The starting design is a nanobody modelled against a bacterial acylphosphatase, with its CDR3 loop lying across a helix and the neighbouring strands.

Target: MTTWRWVVEGRVQGVGFRYFTTHAARSLGLRGWVRNRADGTVEIEVTGDASAVARLRLRVEMGPPGAHVSRIEEEALNRQPLDPLTGQPVGEGFGTIR

Starting nanobody: QVQLQESGGGLVQAGGSLRLSCTVSGRTFSDFALGWFRQAAGKGREFVAAMSWSSGFAYHTDSVKGRFTISKDSAKNTMYLQMNSLKPEDTAVYYCAHARSLVFLVAGRNIDNWGQGTQVTVSS

This is the structural model for those sequences.
């Protein structure tokens, strides 16, 4: 089990990125969340099997049609994914948050 | 094509220290990761530590946390593994590895180049 925070830079908002990420993460059995940030980036916290997380990373690098990913900042976390507004652990599954 | 050259292996007594080096040359991405794997006799390669090149963010496997430290010198295109408090179970061939992301090194997937390896032997 590994937990990661990614900040995705590029043309990544308004192109279906959050839906794309949520769908891919669910199909891989991953827990966590994705959101748009005010600075135009997409932020992800994800936890799961290391191989499944790496597969999600590949899909995030590619992005949905219409997206252009220029850079992904990455950080390993020593905690489970937390809701950025409440600071509380997120529930089961993977979802989009505000 | 990325090329990786390791150095710094050798024989050391338990409790001792070594520093491994991995020099990167050739074509690289603007954002990539380098890491260390090791392979003990009769075993598969296992992840030891890695870092994102641009940010310097480092990740260490649990068995080496507090003993091994990964670092870099960007001017020399060199990554280091400082190994302290060495134990006989650290005996292995140590390999430098290159990937597009730290996540790939941690997962042991999508590694796009390897070094030749350097032997570390820790005597009791």
């Amino acid at each position: 089990m590994t937990t990661w925070r990614w900040v995705v830079e590029g043309r990544v908002q308004g192109v279906g990125f959050r839906y794309f990420t949520t769908h891919a993460a669910r199909s891989l059995g991953l827990r966590g969340w994705v959101r748009n940030r005010a600075d135009g980036t997409v932020e992800i916290e994800v936890t799961g099997d290391a191989s499944a997380v790496a597969r999600l990373r590949l899909r995030v690098e590619m992005g949905p049609p219409g997206a252009h990913v220029s850079r992904i900042e990455e950080e390993a976390l020593n905690r489970q994914p937390l809701d950025p507004l409440t600071g509380q652990p997120v529930g089961e599954g993977f979802g989009t948050i505000r | 094509q990325v090329q990786l050259q390791e150095s710094g292996g050798g024989l050391v007594q338990a409790g001792g220290s070594l520093r491994l080096s991995c020099t990167v040359s050739g074509r690289t991405f603007s954002d990539f990761a380098l890491g260390w794997f090791r392979q003990a006799a009769g075993k598969g390669r296992e992840f030891v530590a890695a870092m994102s090149w641009s940010s310097g963010f480092a990740y260490h496997t649990d068995s080496v946390k507090g003993r091994f430290t990964i670092s870099k010198d960007s001017a020399k295109n060199t990554m280091y593994l400082q190994m302290n408090s060495l134990k006989p179970e650290d005996t292995a061939v140590y390999y430098c590895a290159h990937a597009r992301s730290l996540v790939f090194l941690v997962a042991g997937r999508n590694i796009d180049n390897w070094g030749q390896g350097t032997q570390v032997t820790v005597s009791s």

Positions are numbered sequentially along each chain, not by an antibody scheme. Binder residues L102, V103 and V106 rest against the target's W4, while F104, A107, R109 and N110 line its helix. CDR2 reaches the target's A76 through F57. Every structure and effect on binding here is computed from a predicted interface, not measured.

## Positions 57 and 104

What happens with F to R at position 57 and F to I at position 104? Predicted affinity is much lower. The new arginine trades contact with the target's A76 for a salt bridge to E75. The phenylalanine at 104 covers target helix residues A54, R57, L58 and E61, but isoleucine reaches only L58, and binder S101 loses its hydrogen bonds. Poorer helix coverage is a plausible cause, though the replacements are not separated.

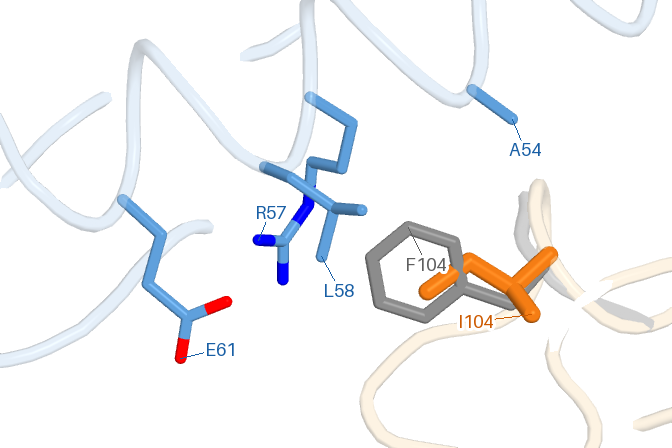
F to I at position 104, with the old side chain gray, the new one orange and target residues A54, R57, L58 and E61 blue. Throughout, dashed lines are the polar contacts of just the one model drawn; the text counts only contacts that most of the models share.

## Position 101

How does S to N at position 101 fare on its own? It is expected to hurt badly. Serine hydrogen-bonds to the target's R57 and E74, bridging helix and strand, whereas the mutant has no reliable docked structure. Asparagine is also polar, so its extra length may be the problem.

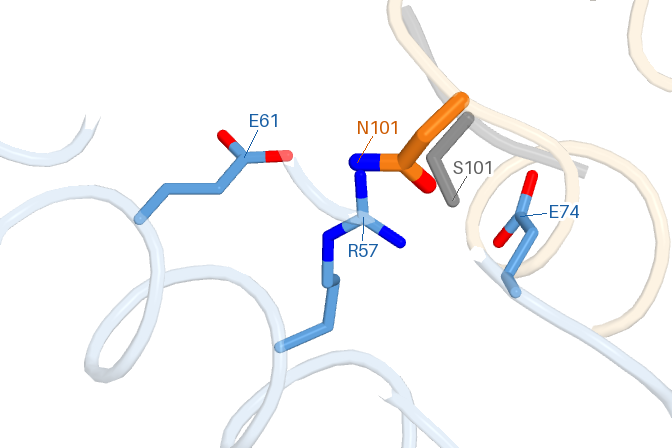
S to N at position 101, laid onto the parent's pose, with target R57, E61 and E74.

## Positions 54 and 110

What about S to R at position 54 with N to E at position 110? Predicted affinity is higher, and this mutant becomes the parent sequence. Binder position 54 goes from grazing the target's R71 to placing a like charge near it, while glutamate rests on target L58 as asparagine did. These contacts do not explain the gain.

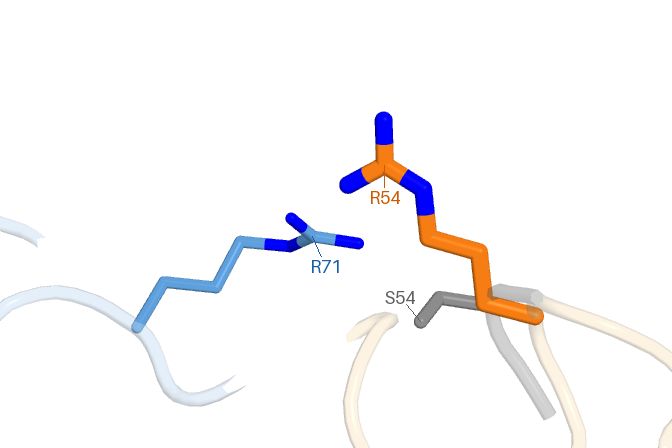
S to R at position 54, beside target R71.

## Positions 101 and 110

Does S to N at position 101, together with E to T at position 110, help or hurt? The pair is expected to hurt greatly. Asparagine leans on the target's R57 and hydrogen-bonds to E61, replacing serine's bonds to R57 and E74. Threonine lets go of target L58, and binder F104 loses target E61. Fresh binder contacts with E74 evidently do not compensate.

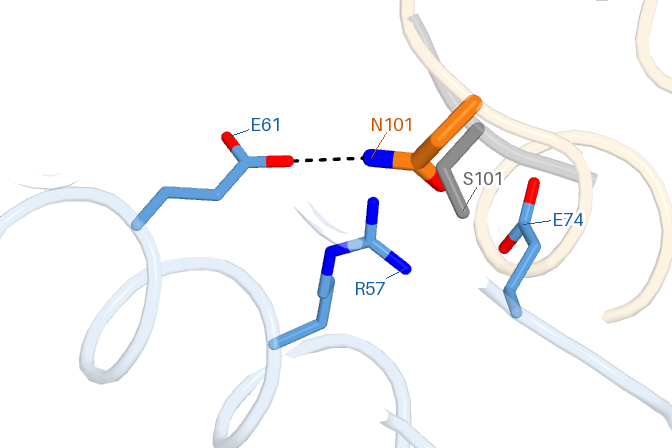
S to N at position 101, with target R57, E61 and E74.

## Position 109

What does R to E at position 109 do? It raises predicted affinity and is carried forward. Both side chains pack against and hydrogen-bond to the target's S51. Arginine, however, sits near the positive target R55, whereas glutamate forms a salt bridge with it. Turning repulsion into attraction is the likely reason.

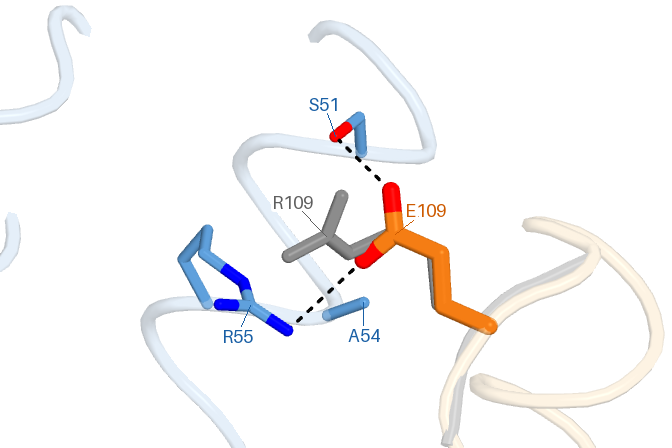
R to E at position 109, with target S51, A54 and R55.

## Positions 31 and 101

Where do D to E at position 31 and S to Y at position 101 lead? To a much lower predicted affinity. In CDR1, either acid pairs with the target's R71. Tyrosine gives up serine's hydrogen bonds for one to target E61, while binder V103 loses target W6 and binder F104 loses target R57 and E61. As with asparagine, a larger residue at 101 seems to disturb the loop.

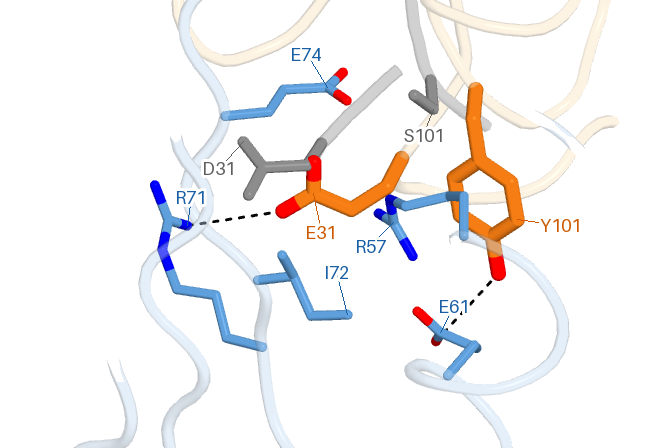
S to Y at position 101 and D to E at position 31, with target R57, E61, R71, I72 and E74.

## Positions 59 and 110

How do Y to L at position 59 and E to H at position 110 compare with the parent sequence? Predicted affinity is about the same, and neither is kept. Tyrosine only brushes the target's T2 and A76, while leucine settles against W4 and A76. Histidine retains target L58 but drops the salt bridge that binder E110 now makes with target R55. A gain and a loss may cancel, or both may matter little.

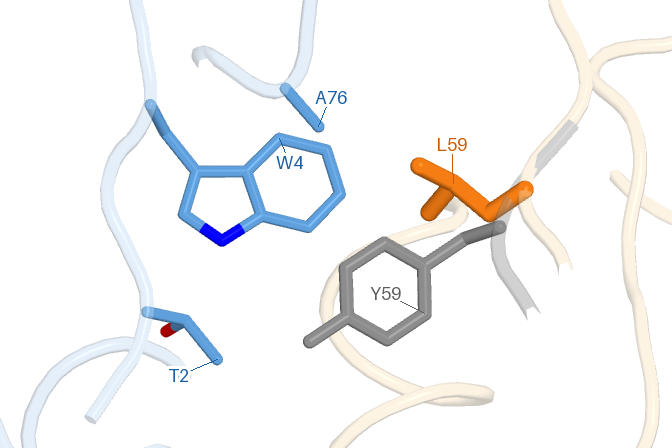
Y to L at position 59, with target T2, W4 and A76.

## Positions 104 and 110

What follows from F to P at position 104 plus E to M at position 110? Predicted affinity falls steeply. The mutant removes both the ring lying on the target helix and an acid paired with target R55. Its placement is too uncertain to assign new contacts.

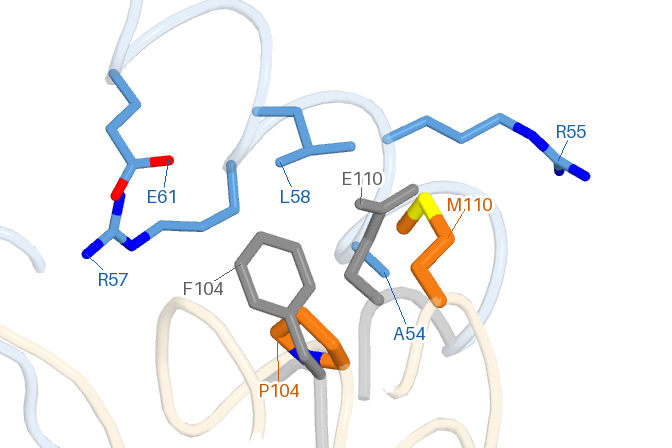
F to P at position 104 and E to M at position 110, with target A54, R55, R57, L58 and E61.

## Position 104

And F to P at position 104 alone? This too is expected to hurt severely, so proline needs no help from methionine to do the damage. Again no dependable pose emerges. Proline probably cannot span the target's A54, R57, L58 and E61 as phenylalanine does, and it may also constrain the CDR3 backbone.

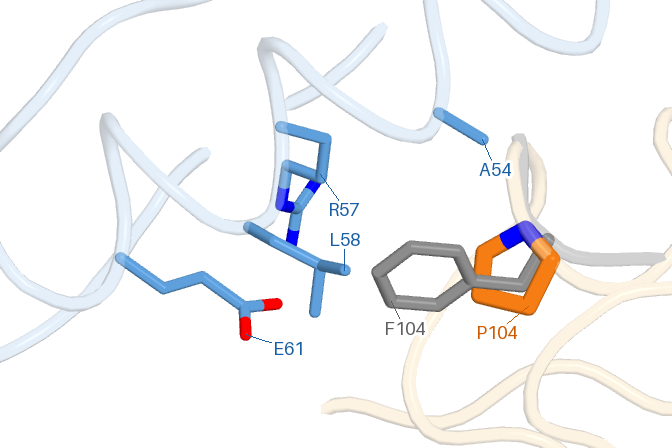
F to P at position 104, laid onto the parent's pose, with target A54, R57, L58 and E61.

## Positions 109 and 110

What if E to R at position 109 and E to N at position 110 restore the starting residues? Predicted affinity is lower. Contacts with the target's S51 and L58 survive, but the salt bridges to R55 vanish and a like charge returns beside it. This supports a preference for negative charge here.

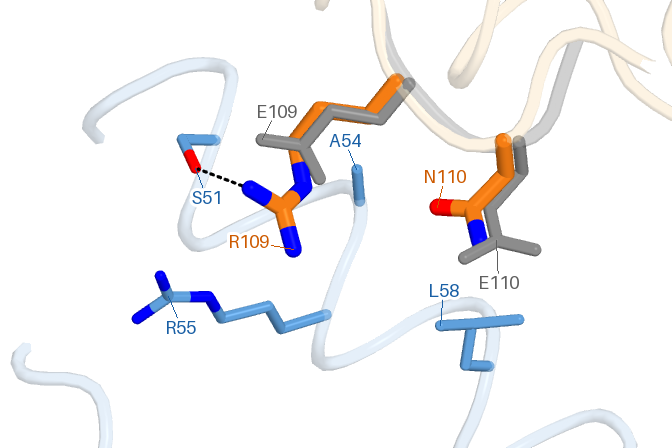
E to R at position 109 and E to N at position 110, with target S51, A54, R55 and L58.

## Positions 54 and 101

What comes of R to E at position 54 with S to Y at position 101? The combination is expected to hurt a great deal, and no trustworthy complex is modelled. An acid might suit the target's R71, but any benefit is hidden in a mutant that also loses serine's bridge between target R57 and E74.

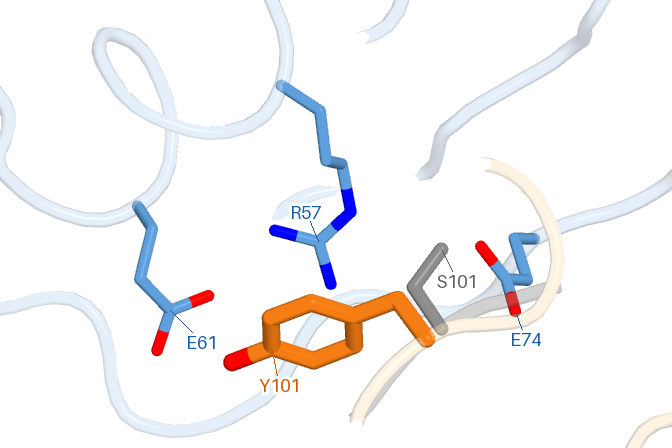
S to Y at position 101, with target R57, E61 and E74.

## Positions 54 and 104

How does the interface take R to H at position 54 and F to I at position 104? Predicted affinity is far lower. Histidine removes the like charge near the target's R71 but finds no stable partner, and binder D31 loses its salt bridge there. Isoleucine again touches only target L58, and binder S101 again loses its hydrogen bonds, suggesting that the ring at 104 helps position the serine.

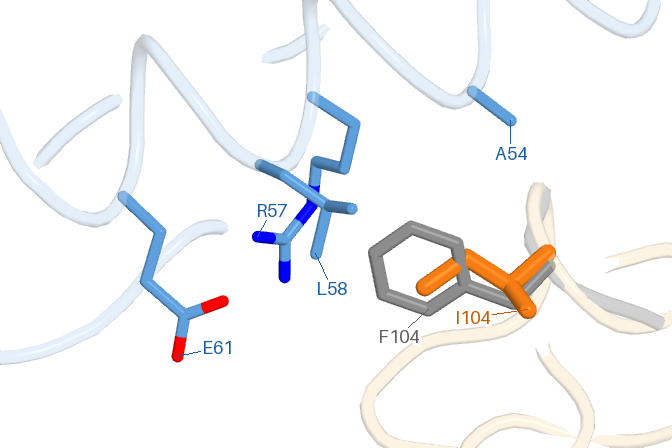
F to I at position 104, with target A54, R57, L58 and E61.

## Position 100

What is the effect of R to D at position 100? It is expected to hurt. Arginine's salt bridge with the target's E61 gives way to neighbouring negative charges, and binder D31 also parts from target R71. The preferred charge appears to be local: this end of the target helix suits a positive partner.

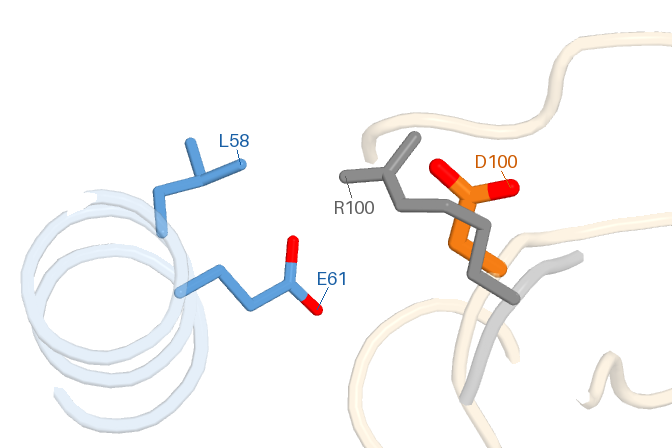
R to D at position 100, with target L58 and E61.

## Positions 57 and 104

Which way do F to A at position 57 and F to N at position 104 move things? Predicted affinity drops sharply. Alanine leaves the target's A76 and scarcely reaches E74, while asparagine only skims target A54 and L58. Binder S101's hydrogen bonds and D31's salt bridge go too. Both side chains are probably too small to replace the lost packing, though their shares are unknown.

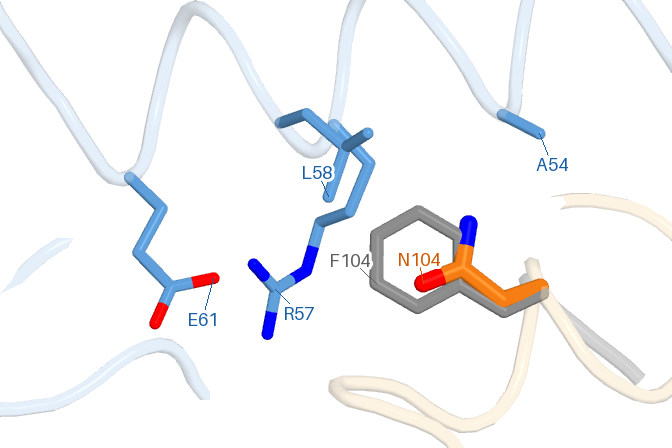
F to N at position 104, with target A54, R57, L58 and E61.

## Positions 57 and 104

How about F to M at position 57 and F to Y at position 104? Predicted affinity is higher, giving a new parent sequence. Flexible methionine extends the strand contact from the target's A76 to E74 and E75. Tyrosine preserves the ring's helix packing and adds hydrogen bonds to target E61 and the backbone of L58. Either replacement, or both, could account for the gain.

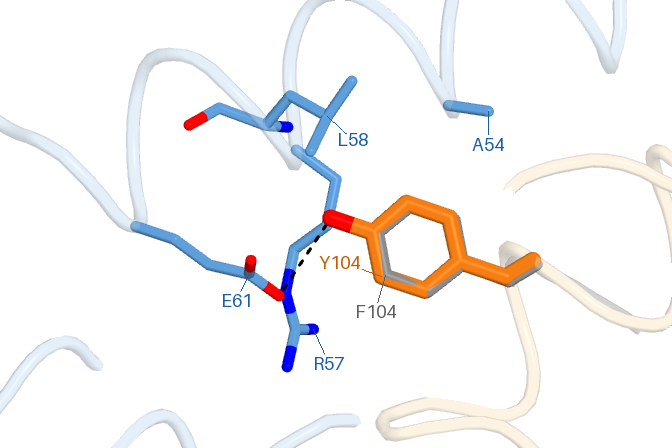
F to Y at position 104, with target A54, R57, L58 and E61.

## Positions 54 and 104

What results from R to H at position 54 with Y to K at position 104? Predicted affinity is much lower, and the mutant cannot be placed with confidence. Lysine could in principle pair with the target's E61, but it lacks tyrosine's flat packing surface. That fits the other non-aromatic replacements at 104, although histidine may contribute.

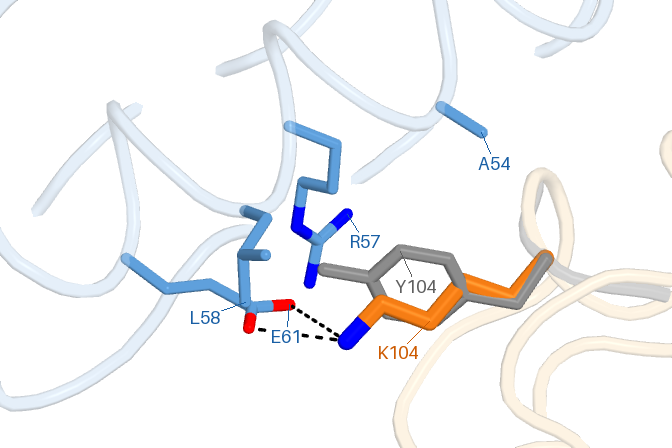
Y to K at position 104, with target A54, R57, L58 and E61.

## What the predictions favor

The best design carries S to R at position 54, F to M at 57, F to Y at 104, R to E at 109 and N to E at 110. Its interface is confidently modelled, and its predicted affinity is far higher than at the start.

Final nanobody: QVQLQESGGGLVQAGGSLRLSCTVSGRTFSDFALGWFRQAAGKGREFVAAMSWRSGMAYHTDSVKGRFTISKDSAKNTMYLQMNSLKPEDTAVYYCAHARSLVYLVAGEEIDNWGQGTQVTVSS

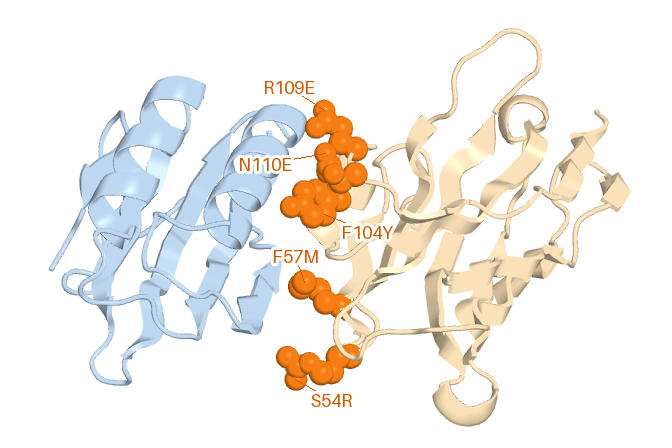
The final complex, with the target pale blue, the binder pale orange and side chains that differ from the start as orange spheres.

The predictions favor an aromatic ring at binder position 104, lying over the target's A54, R57, L58 and E61, and a small serine at 101 linking target R57 and E74. Binder L102, V103 and V106 provide hydrophobic packing around target W4, though none is varied here. Charges should match their surroundings: arginine at 100 for target E61, and glutamate at 109, less certainly at 110, for target R55. Methionine fits the target strand from position 57, but its own benefit is unresolved, as is that of arginine at 54. The changes to avoid are larger residues at 101, non-aromatic residues at 104, an acid at 100 and a positive charge at 109.